Designing a minibinder against a DUF7480 domain-containing protein

The surface this binder covers has an exposed strand that offers backbone hydrogen bonds, a neighbouring stretch rich in nonpolar side chains, and scattered charges. It belongs to a DUF7480 domain-containing protein from Enterobacteriaceae.

Target sequence: MVSDSICFRITNPQDYQPAIISINLRGTPPKKQGFIDNPSLSIRSEQLCIPPSFYQFADNGKYIVDFVLTSAGNVDEPRKFVVGVGIDHGQVYNFPLTDKEILRPYGSIEVSE

Starting minibinder, 85 residues: SKLVERILRKIFKEARKRGYKYVLLPYGVDENNEYIYGRATLEEGLRIFLKYYPELFEDLDEESAYKAIERFLRTKKFFARKKRQ

In silico complex, binder last:
Amino acid sequence: MVSDSICFRITNPQDYQPAIISINLRGTPPKKQGFIDNPSLSIRSEQLCIPPSFYQFADNGKYIVDFVLTSAGNVDEPRKFVVGVGIDHGQVYNFPLTDKEILRPYGSIEVSE
Amino acid sequence: SKLVERILRKIFKEARKRGYKYVLLPYGVDENNEYIYGRATLEEGLRIFLKYYPELFEDLDEESAYKAIERFLRTKKFFARKKRQ
Repeated sequence: MVSDSICFRITNPQDYQPAIISINLRGTPPKKQGFIDNPSLSIRSEQLCIPPSFYQFADNGKYIVDFVLTSAGNVDEPRKFVVGVGIDHGQVYNFPLTDKEILRPYGSIEVSE
Repeated sequence: SKLVERILRKIFKEARKRGYKYVLLPYGVDENNEYIYGRATLEEGLRIFLKYYPELFEDLDEESAYKAIERFLRTKKFFARKKRQ
């Protein structure tokens, strides 16, 4: 069990707050994935931290953490994140996600604005 | 697959009615794990979704599939605004 918070860097947080968070073991089928609306989490010092009291990440586990941040001052500009979080002997590491996990399409997608 | 396609076509049709011209599809993530988006037409977006994601919603009845697709799209914020700048 991980005993410390797991934190994610949020650059230029302004008044953004977490509106949705989803934490699931890698490979969890969509209909079994959990989501929490308006989680009791806060952004401090450009970090969003998930304490063990909110979710306990198991050692040797691999998780996909999705979250959406919203801002009352920027109503139409949600900020969205997806992170592969692994734990190895108590150490937290970031692992790369597949195209399917990021939902990155192949083909003629324009990279623009 | 036909069920998922029917649901997606309905959702995309509603997006077109609201004036959306594009789907913002995840291209990748940046060094801070924030999504980077590319744009596709609504037609391209539908085709891409059906190619990459149909198995995520198999084994569901129609009501459950609709809810799962909507939750999935809401979490990923799949629909594009009019030209974003």

At the start, the binder's second strand pairs with target K80 and V82, while its first strand and second helix cover target I102, L103, P105 and Y106. Residues belong to the binder unless marked as the target's. Each mutant is made from, and compared with, the best design so far, called the reference. All structures and outcomes here are computed predictions, and none has been measured in the laboratory.

1. What does I48M/F72Y do to the starting design? Result: computed binding goes up sharply, and this mutant becomes the reference. In the third helix, F72 has no steady contact, whereas Y72 lies against target P105 and Y106 and hydrogen-bonds to the proline's backbone. In the second helix, M48 gives up the isoleucine's contact with that proline. The added hydroxyl plausibly helps, but the pose shifts and neither mutation is tested alone.

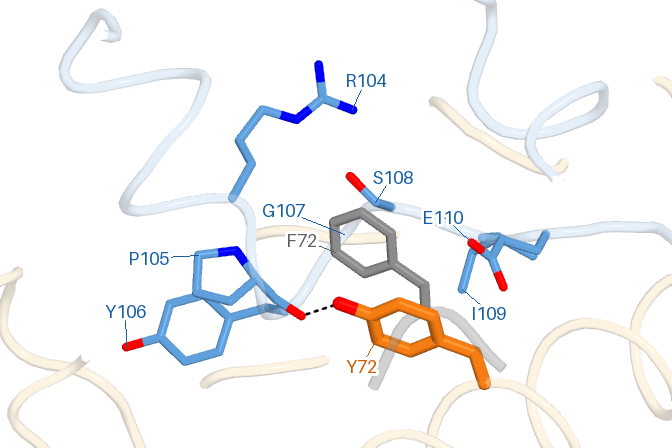
F72Y near target R104, P105 and Y106, with the old side chain gray, the new one orange and the target's residues blue. In every panel, a dashed line is a polar contact in that particular model; the text counts only contacts that most of the models share.

2. How does the conservative pair D59E/I69L fare? Result: computed binding goes down. Loop residue D59 only grazes target K31, E59 loses even that, and position 69 has no steady contact in either form. The binder shifts and Y72 loses its hydrogen bond to target P105, so the cost may be indirect.

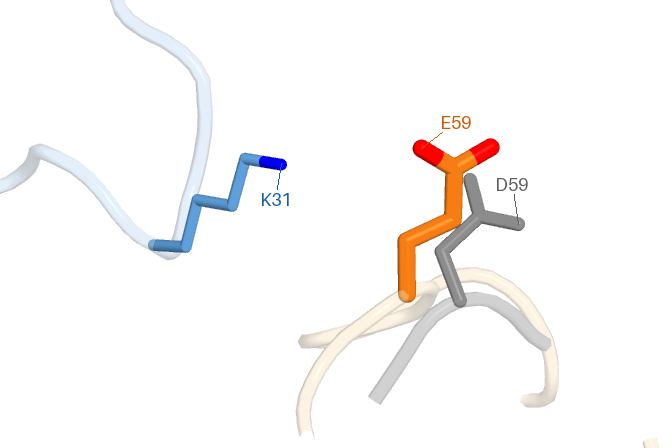
D59E beside target K31.

3. What follows from L25I/R81V? Result: a large drop in computed binding. In the first strand, I25 gains a contact with target P105, but in a loop V81 loses the arginine's backbone hydrogen bond to target D76. As the pose moves, Y35 also loses its bond to the backbone of target I102. The new nonpolar contacts apparently fail to repay these losses.

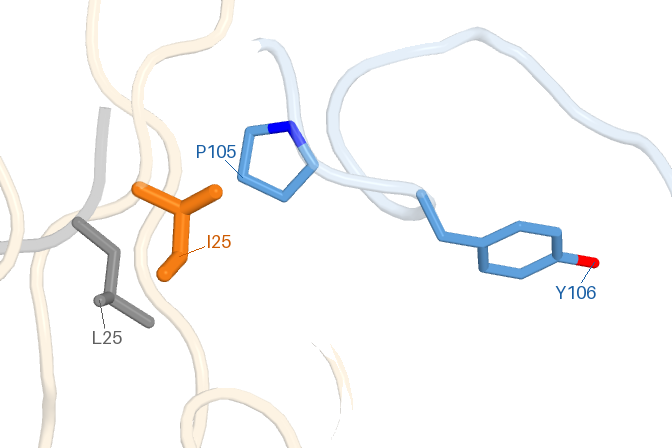
L25I with target P105 and Y106.

4. Which way does N33G/Y53L move the prediction? Result: computed binding goes down. In the second strand, G33 keeps the backbone pairing with target V82 but has no side chain to rest on target V83. In the second helix, position 53 trades target Y106 for P105, and the shifted pose costs Y72 its hydrogen bond. Either mutation could be responsible.

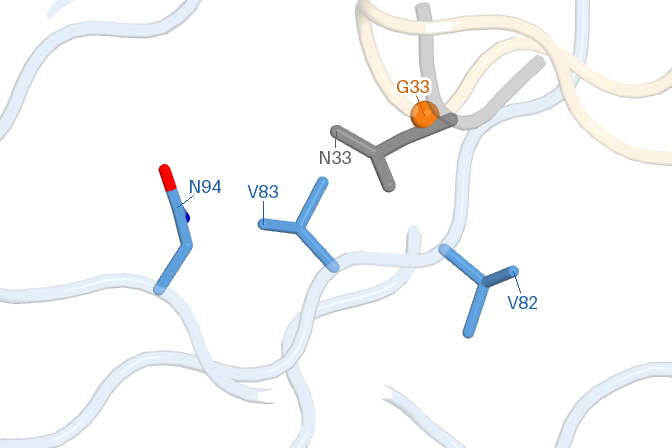
N33G among target V82, V83 and N94.

5. What happens with T41L/A65D/K76T/K77I? Result: computed binding goes up by a wide margin, and all four mutations enter the reference. In the third helix, D65 forms a salt bridge with target K31, where alanine has no partner. T76 exchanges the lysine's bonds to target D66 and K80 for contact with target L103, and I77 lets go of target V68, T70, P78 and K80. Position 41 stays out of contact. The binder may settle better in its shifted pose, though no single mutation can take the credit.

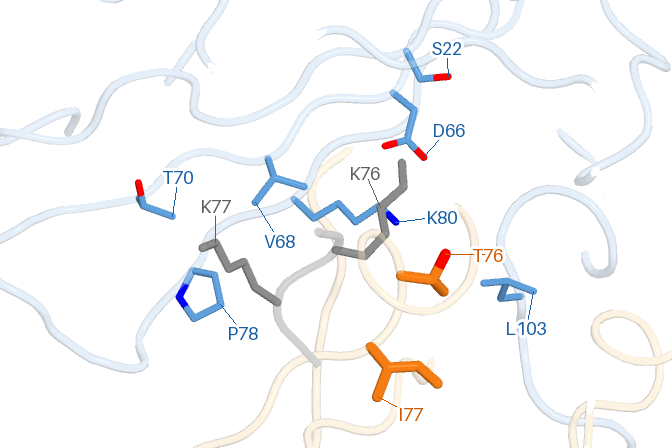
K76T/K77I with target D66, V68, T70, P78, K80 and L103.

6. What is the effect of V29E/N33L? Result: computed binding falls steeply, and the mutant cannot be placed reliably on the target. In the reference, V29 in the first strand touches target I102, and N33 pairs with target V82. A charge beside that nonpolar isoleucine could be costly, or leucine may fit poorly at the strand pairing.

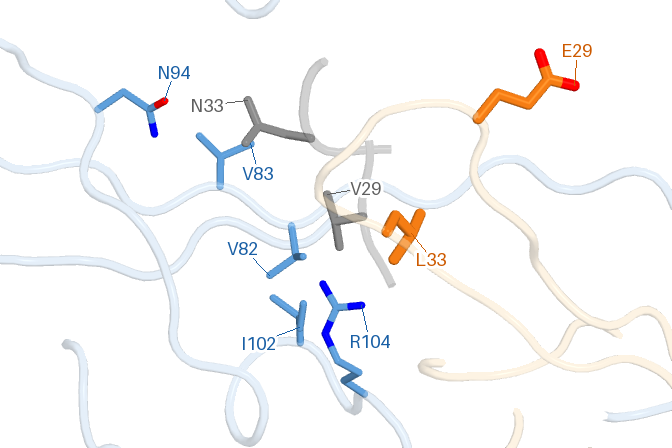
V29E/N33L laid onto the reference pose, near target V82, V83 and I102.

7. And what of N33G/P54G/K67E/A68S? Result: computed binding is about unchanged, and the reference stays. G33 again keeps its backbone bond to target V82 while losing target V83. In the third helix, position 68 moves from target K31 to P30, hydrogen-bonding to its backbone; positions 54 and 67 remain off the interface. Glycine thus seems tolerable at 33, at least in this company.

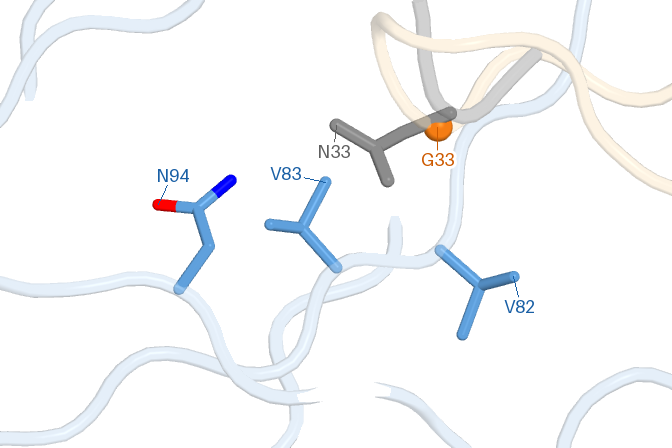
N33G next to target V82, V83 and N94.

8. How does the design respond to R39A/E44Y/D61V/D65S? Result: computed binding goes down. In the second strand, A39 loses the arginine's salt bridge to target E77 and hydrogen bond to target D76, and S65 loses the bridge to target K31. Position 44 only skims the target before and after, and 61 makes no steady contact. The missing charge pairs are the likeliest cause.

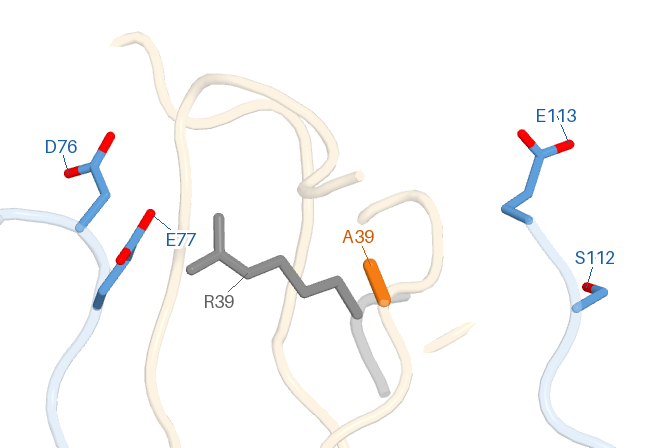
R39A with target D76, E77, S112 and E113.

9. What comes of N33I/Y35M/A40N/T75L? Result: computed binding goes far down, leaving no trustworthy model of the complex. In the reference, N33 and Y35 pair with the target strand, Y35 nestles among target K80, F81, V82 and I102, and T75 meets target I20, F35 and K80. A40 is marginal. Methionine lacks tyrosine's ring and hydroxyl, which may matter, but several contacts are at stake together.

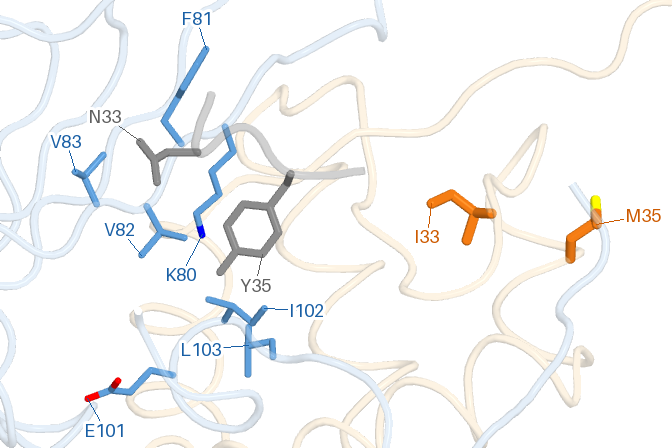
N33I/Y35M laid onto the reference pose, with target K80, F81, V82, V83 and I102.

10. Where does L25I/D61E lead? Result: computed binding stays about level, and neither mutation is kept. L25 contacts target V111, whereas I25 just brushes target P105; loop position 61 stays out of contact. This hints that R81V drives the loss in mutant 3, although the reference has since changed.

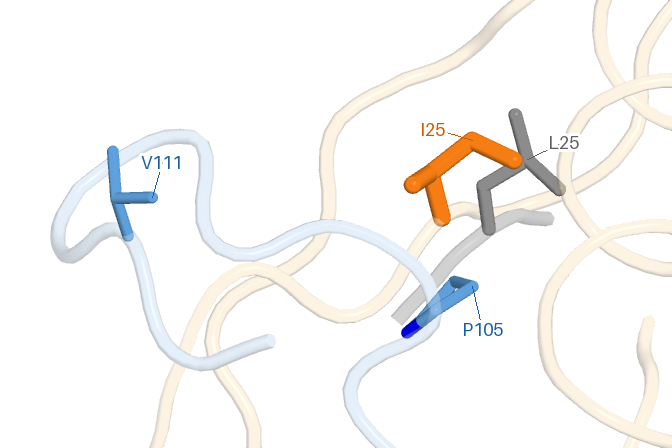
L25I with target P105 and V111.

11. Does E58H/T75Y change anything? Result: computed binding holds roughly steady, and the reference is retained. In the third helix, Y75 keeps the threonine's contacts with target I20 and F35 and hydrogen-bonds to target D37 instead of K80. Meanwhile R71 loses its salt bridge to that aspartate, so gains and losses may cancel. Loop position 58 has no partner either way.

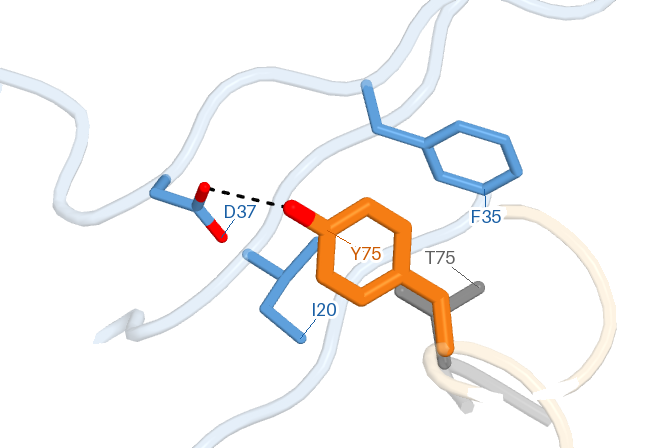
T75Y beside target I20, F35 and D37.

12. What does N33G/Y35P do in the second strand? Result: computed binding drops heavily. The backbone bonds to target V82 and K80 vanish, and of the tyrosine's neighbours P35 touches only target K80. Proline has no amide hydrogen to donate and suits strand pairing poorly. Since mutant 7 tolerates G33, proline is the stronger suspect.

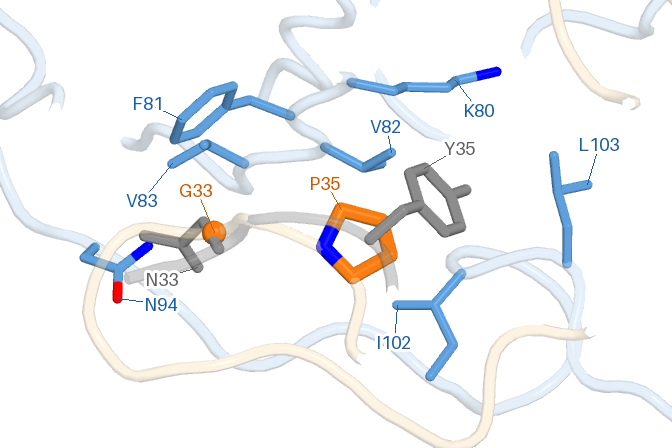
N33G/Y35P with target K80, F81, V82, V83 and I102.

13. How do the two tyrosines of E44Y/R84Y perform? Result: computed binding goes up, and both are carried into the reference. In the second helix, Y44 rests against target S112, which glutamate hardly reaches, while loop position 84 loses a faint contact with target E77. The ring at 44 may add useful packing; if so, the other mutations in mutant 8 mask or prevent it.

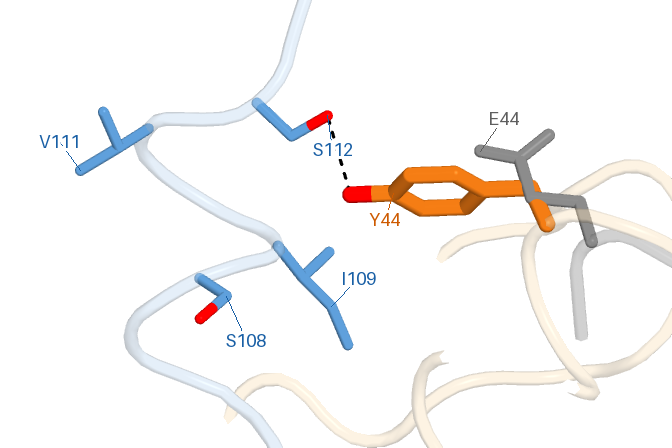
E44Y near target S108, I109, V111 and S112.

14. What about Y44L/F78V? Result: computed binding goes down sharply. L44 no longer reaches target S112, and in the third strand V78 keeps target P78 and K80 but loses V68. The salt bridge from D65 to target K31 also disappears. The smaller side chains probably leave space that the rings fill, though their shares cannot be separated.

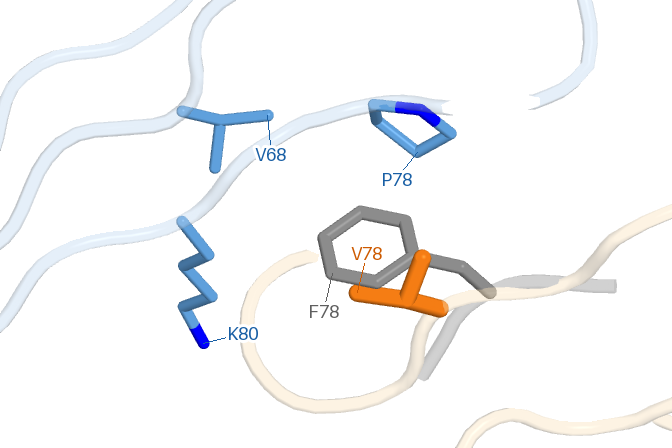
F78V with target V68, P78 and K80.

15. How does N33G/E34V compare with the reference? Result: computed binding is much lower, and the binder's placement becomes uncertain. In the reference, E34 lies along target R79 and F81 and forms a salt bridge with the arginine. Valine is short and uncharged, so losing that pairing is a reasonable explanation, perhaps compounded by a flexible glycine next door.

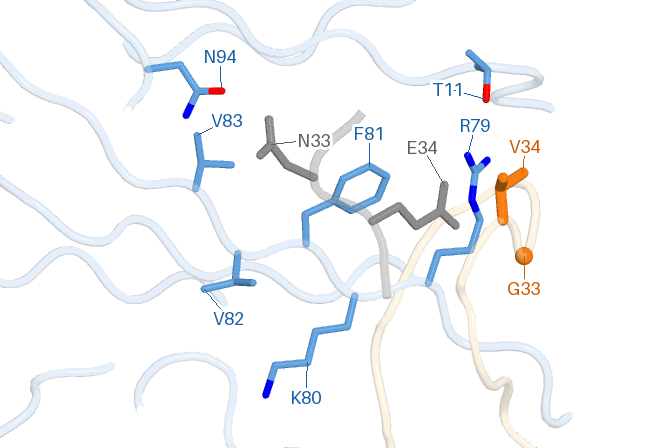
N33G/E34V laid onto the reference pose, near target R79, F81, V82 and V83.

16. What does Y35V/F78R bring? Result: a steep fall in computed binding. V35 keeps the backbone bond to target K80 but loses target F81, V82 and I102. R78 retains only target P78, losing V68 and K80, and brings a positive charge near that lysine. Strand pairing seems insufficient without the aromatic side chains around it.

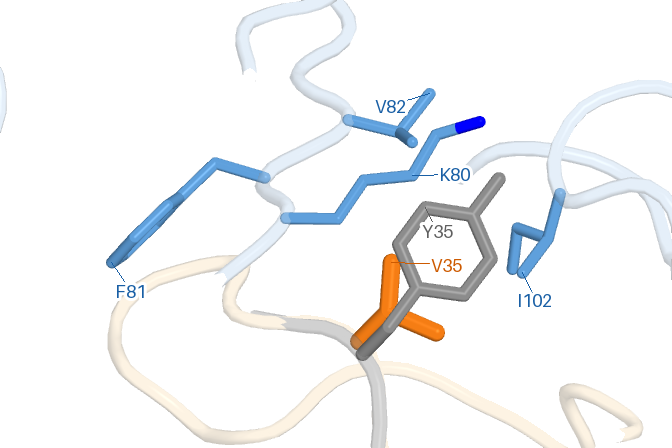
Y35V among target K80, F81, V82 and I102.

17. What happens when side chains grow, as in L56Y/A80V? Result: computed binding goes down. In the second helix, Y56 touches target K100 and L103 just as leucine does, and in the third strand V80 firms up a slight contact with target D76. However, R81 loses its salt bridge to that aspartate and I69 leaves target K31. The added bulk may unsettle neighbouring interactions.

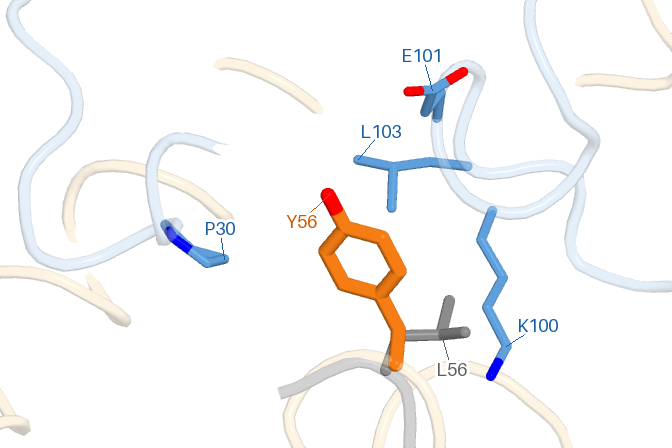
L56Y with target P30, K100, E101 and L103.

18. Which way does Y35D/Y72F go? Result: computed binding goes down greatly, and no dependable pose emerges. In the present reference, Y72 sits among target P30, Q33, F35 and L103, and phenylalanine would preserve its ring. D35 would put a short, charged group at the largely nonpolar site by target V82 and I102, so it looks the more damaging mutation, though it is not isolated.

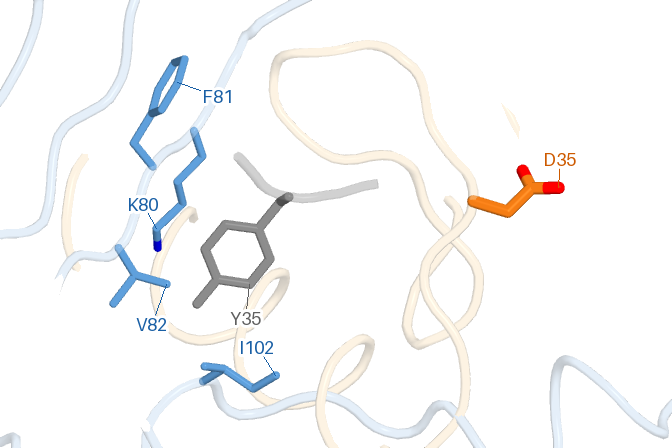
Y35D laid onto the reference pose, with target K80, F81, V82 and I102.

19. What is the outcome of E34D/R81I? Result: computed binding falls a long way. D34 still pairs with the charge of target R79 and touches target F81, but no longer lies along the arginine. I81 keeps the backbone bond to target D76 and loses the salt bridge. Length at 34 and charge at 81 may both matter, yet these modest changes do not fully explain so large a drop.

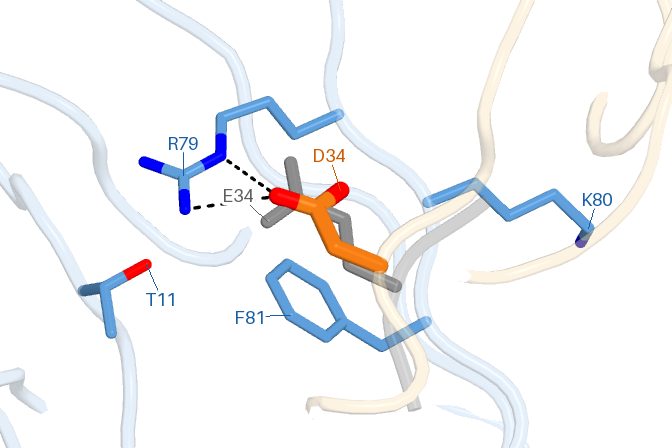
E34D near target T11, R79, K80 and F81.

The best design overall is mutant 13, which carries T41L/E44Y/I48M/A65D/F72Y/K76T/K77I/R84Y. Its computed binding is far above that of the start, and its interface is predicted with confidence.

Final sequence: SKLVERILRKIFKEARKRGYKYVLLPYGVDENNEYIYGRALLEYGLRMFLKYYPELFEDLDEESDYKAIERYLRTTIFFARKKYQ

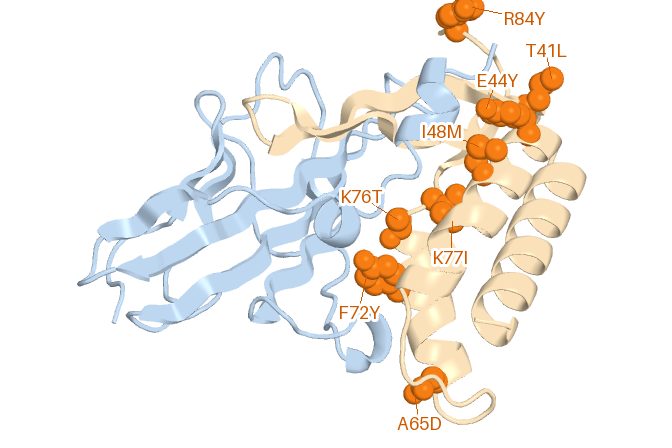
The whole final complex, with the target pale blue, the binder pale orange and the side chains that differ from the start as orange spheres.

What, then, does this target want from a binder? The predictions favor a strand paired with target K80 and V82, carrying asparagine at 33 (glycine can be tolerated), glutamate at 34 to reach target R79, and tyrosine at 35 to fill the site by target V82 and I102. Around it they favor aromatic rings: F78 against target V68, P78 and K80, Y72 among target P30, F35 and L103, and Y44 at target S112. They also favor complementary charges, notably D65 for target K31 and R81 for target D76, along with arginine at 39 near the same acidic loop. Positions 25 and 75 appear to allow some variation.

The changes to avoid, on these predictions, are replacing Y35, shortening E34, exchanging F78 for a small or charged residue and removing those salt bridges. A charge at 29, a bulky nonpolar residue at 33 and extra bulk at 56 and 80 are also suspect. Because every mutant combines several mutations, each of these preferences remains an inference.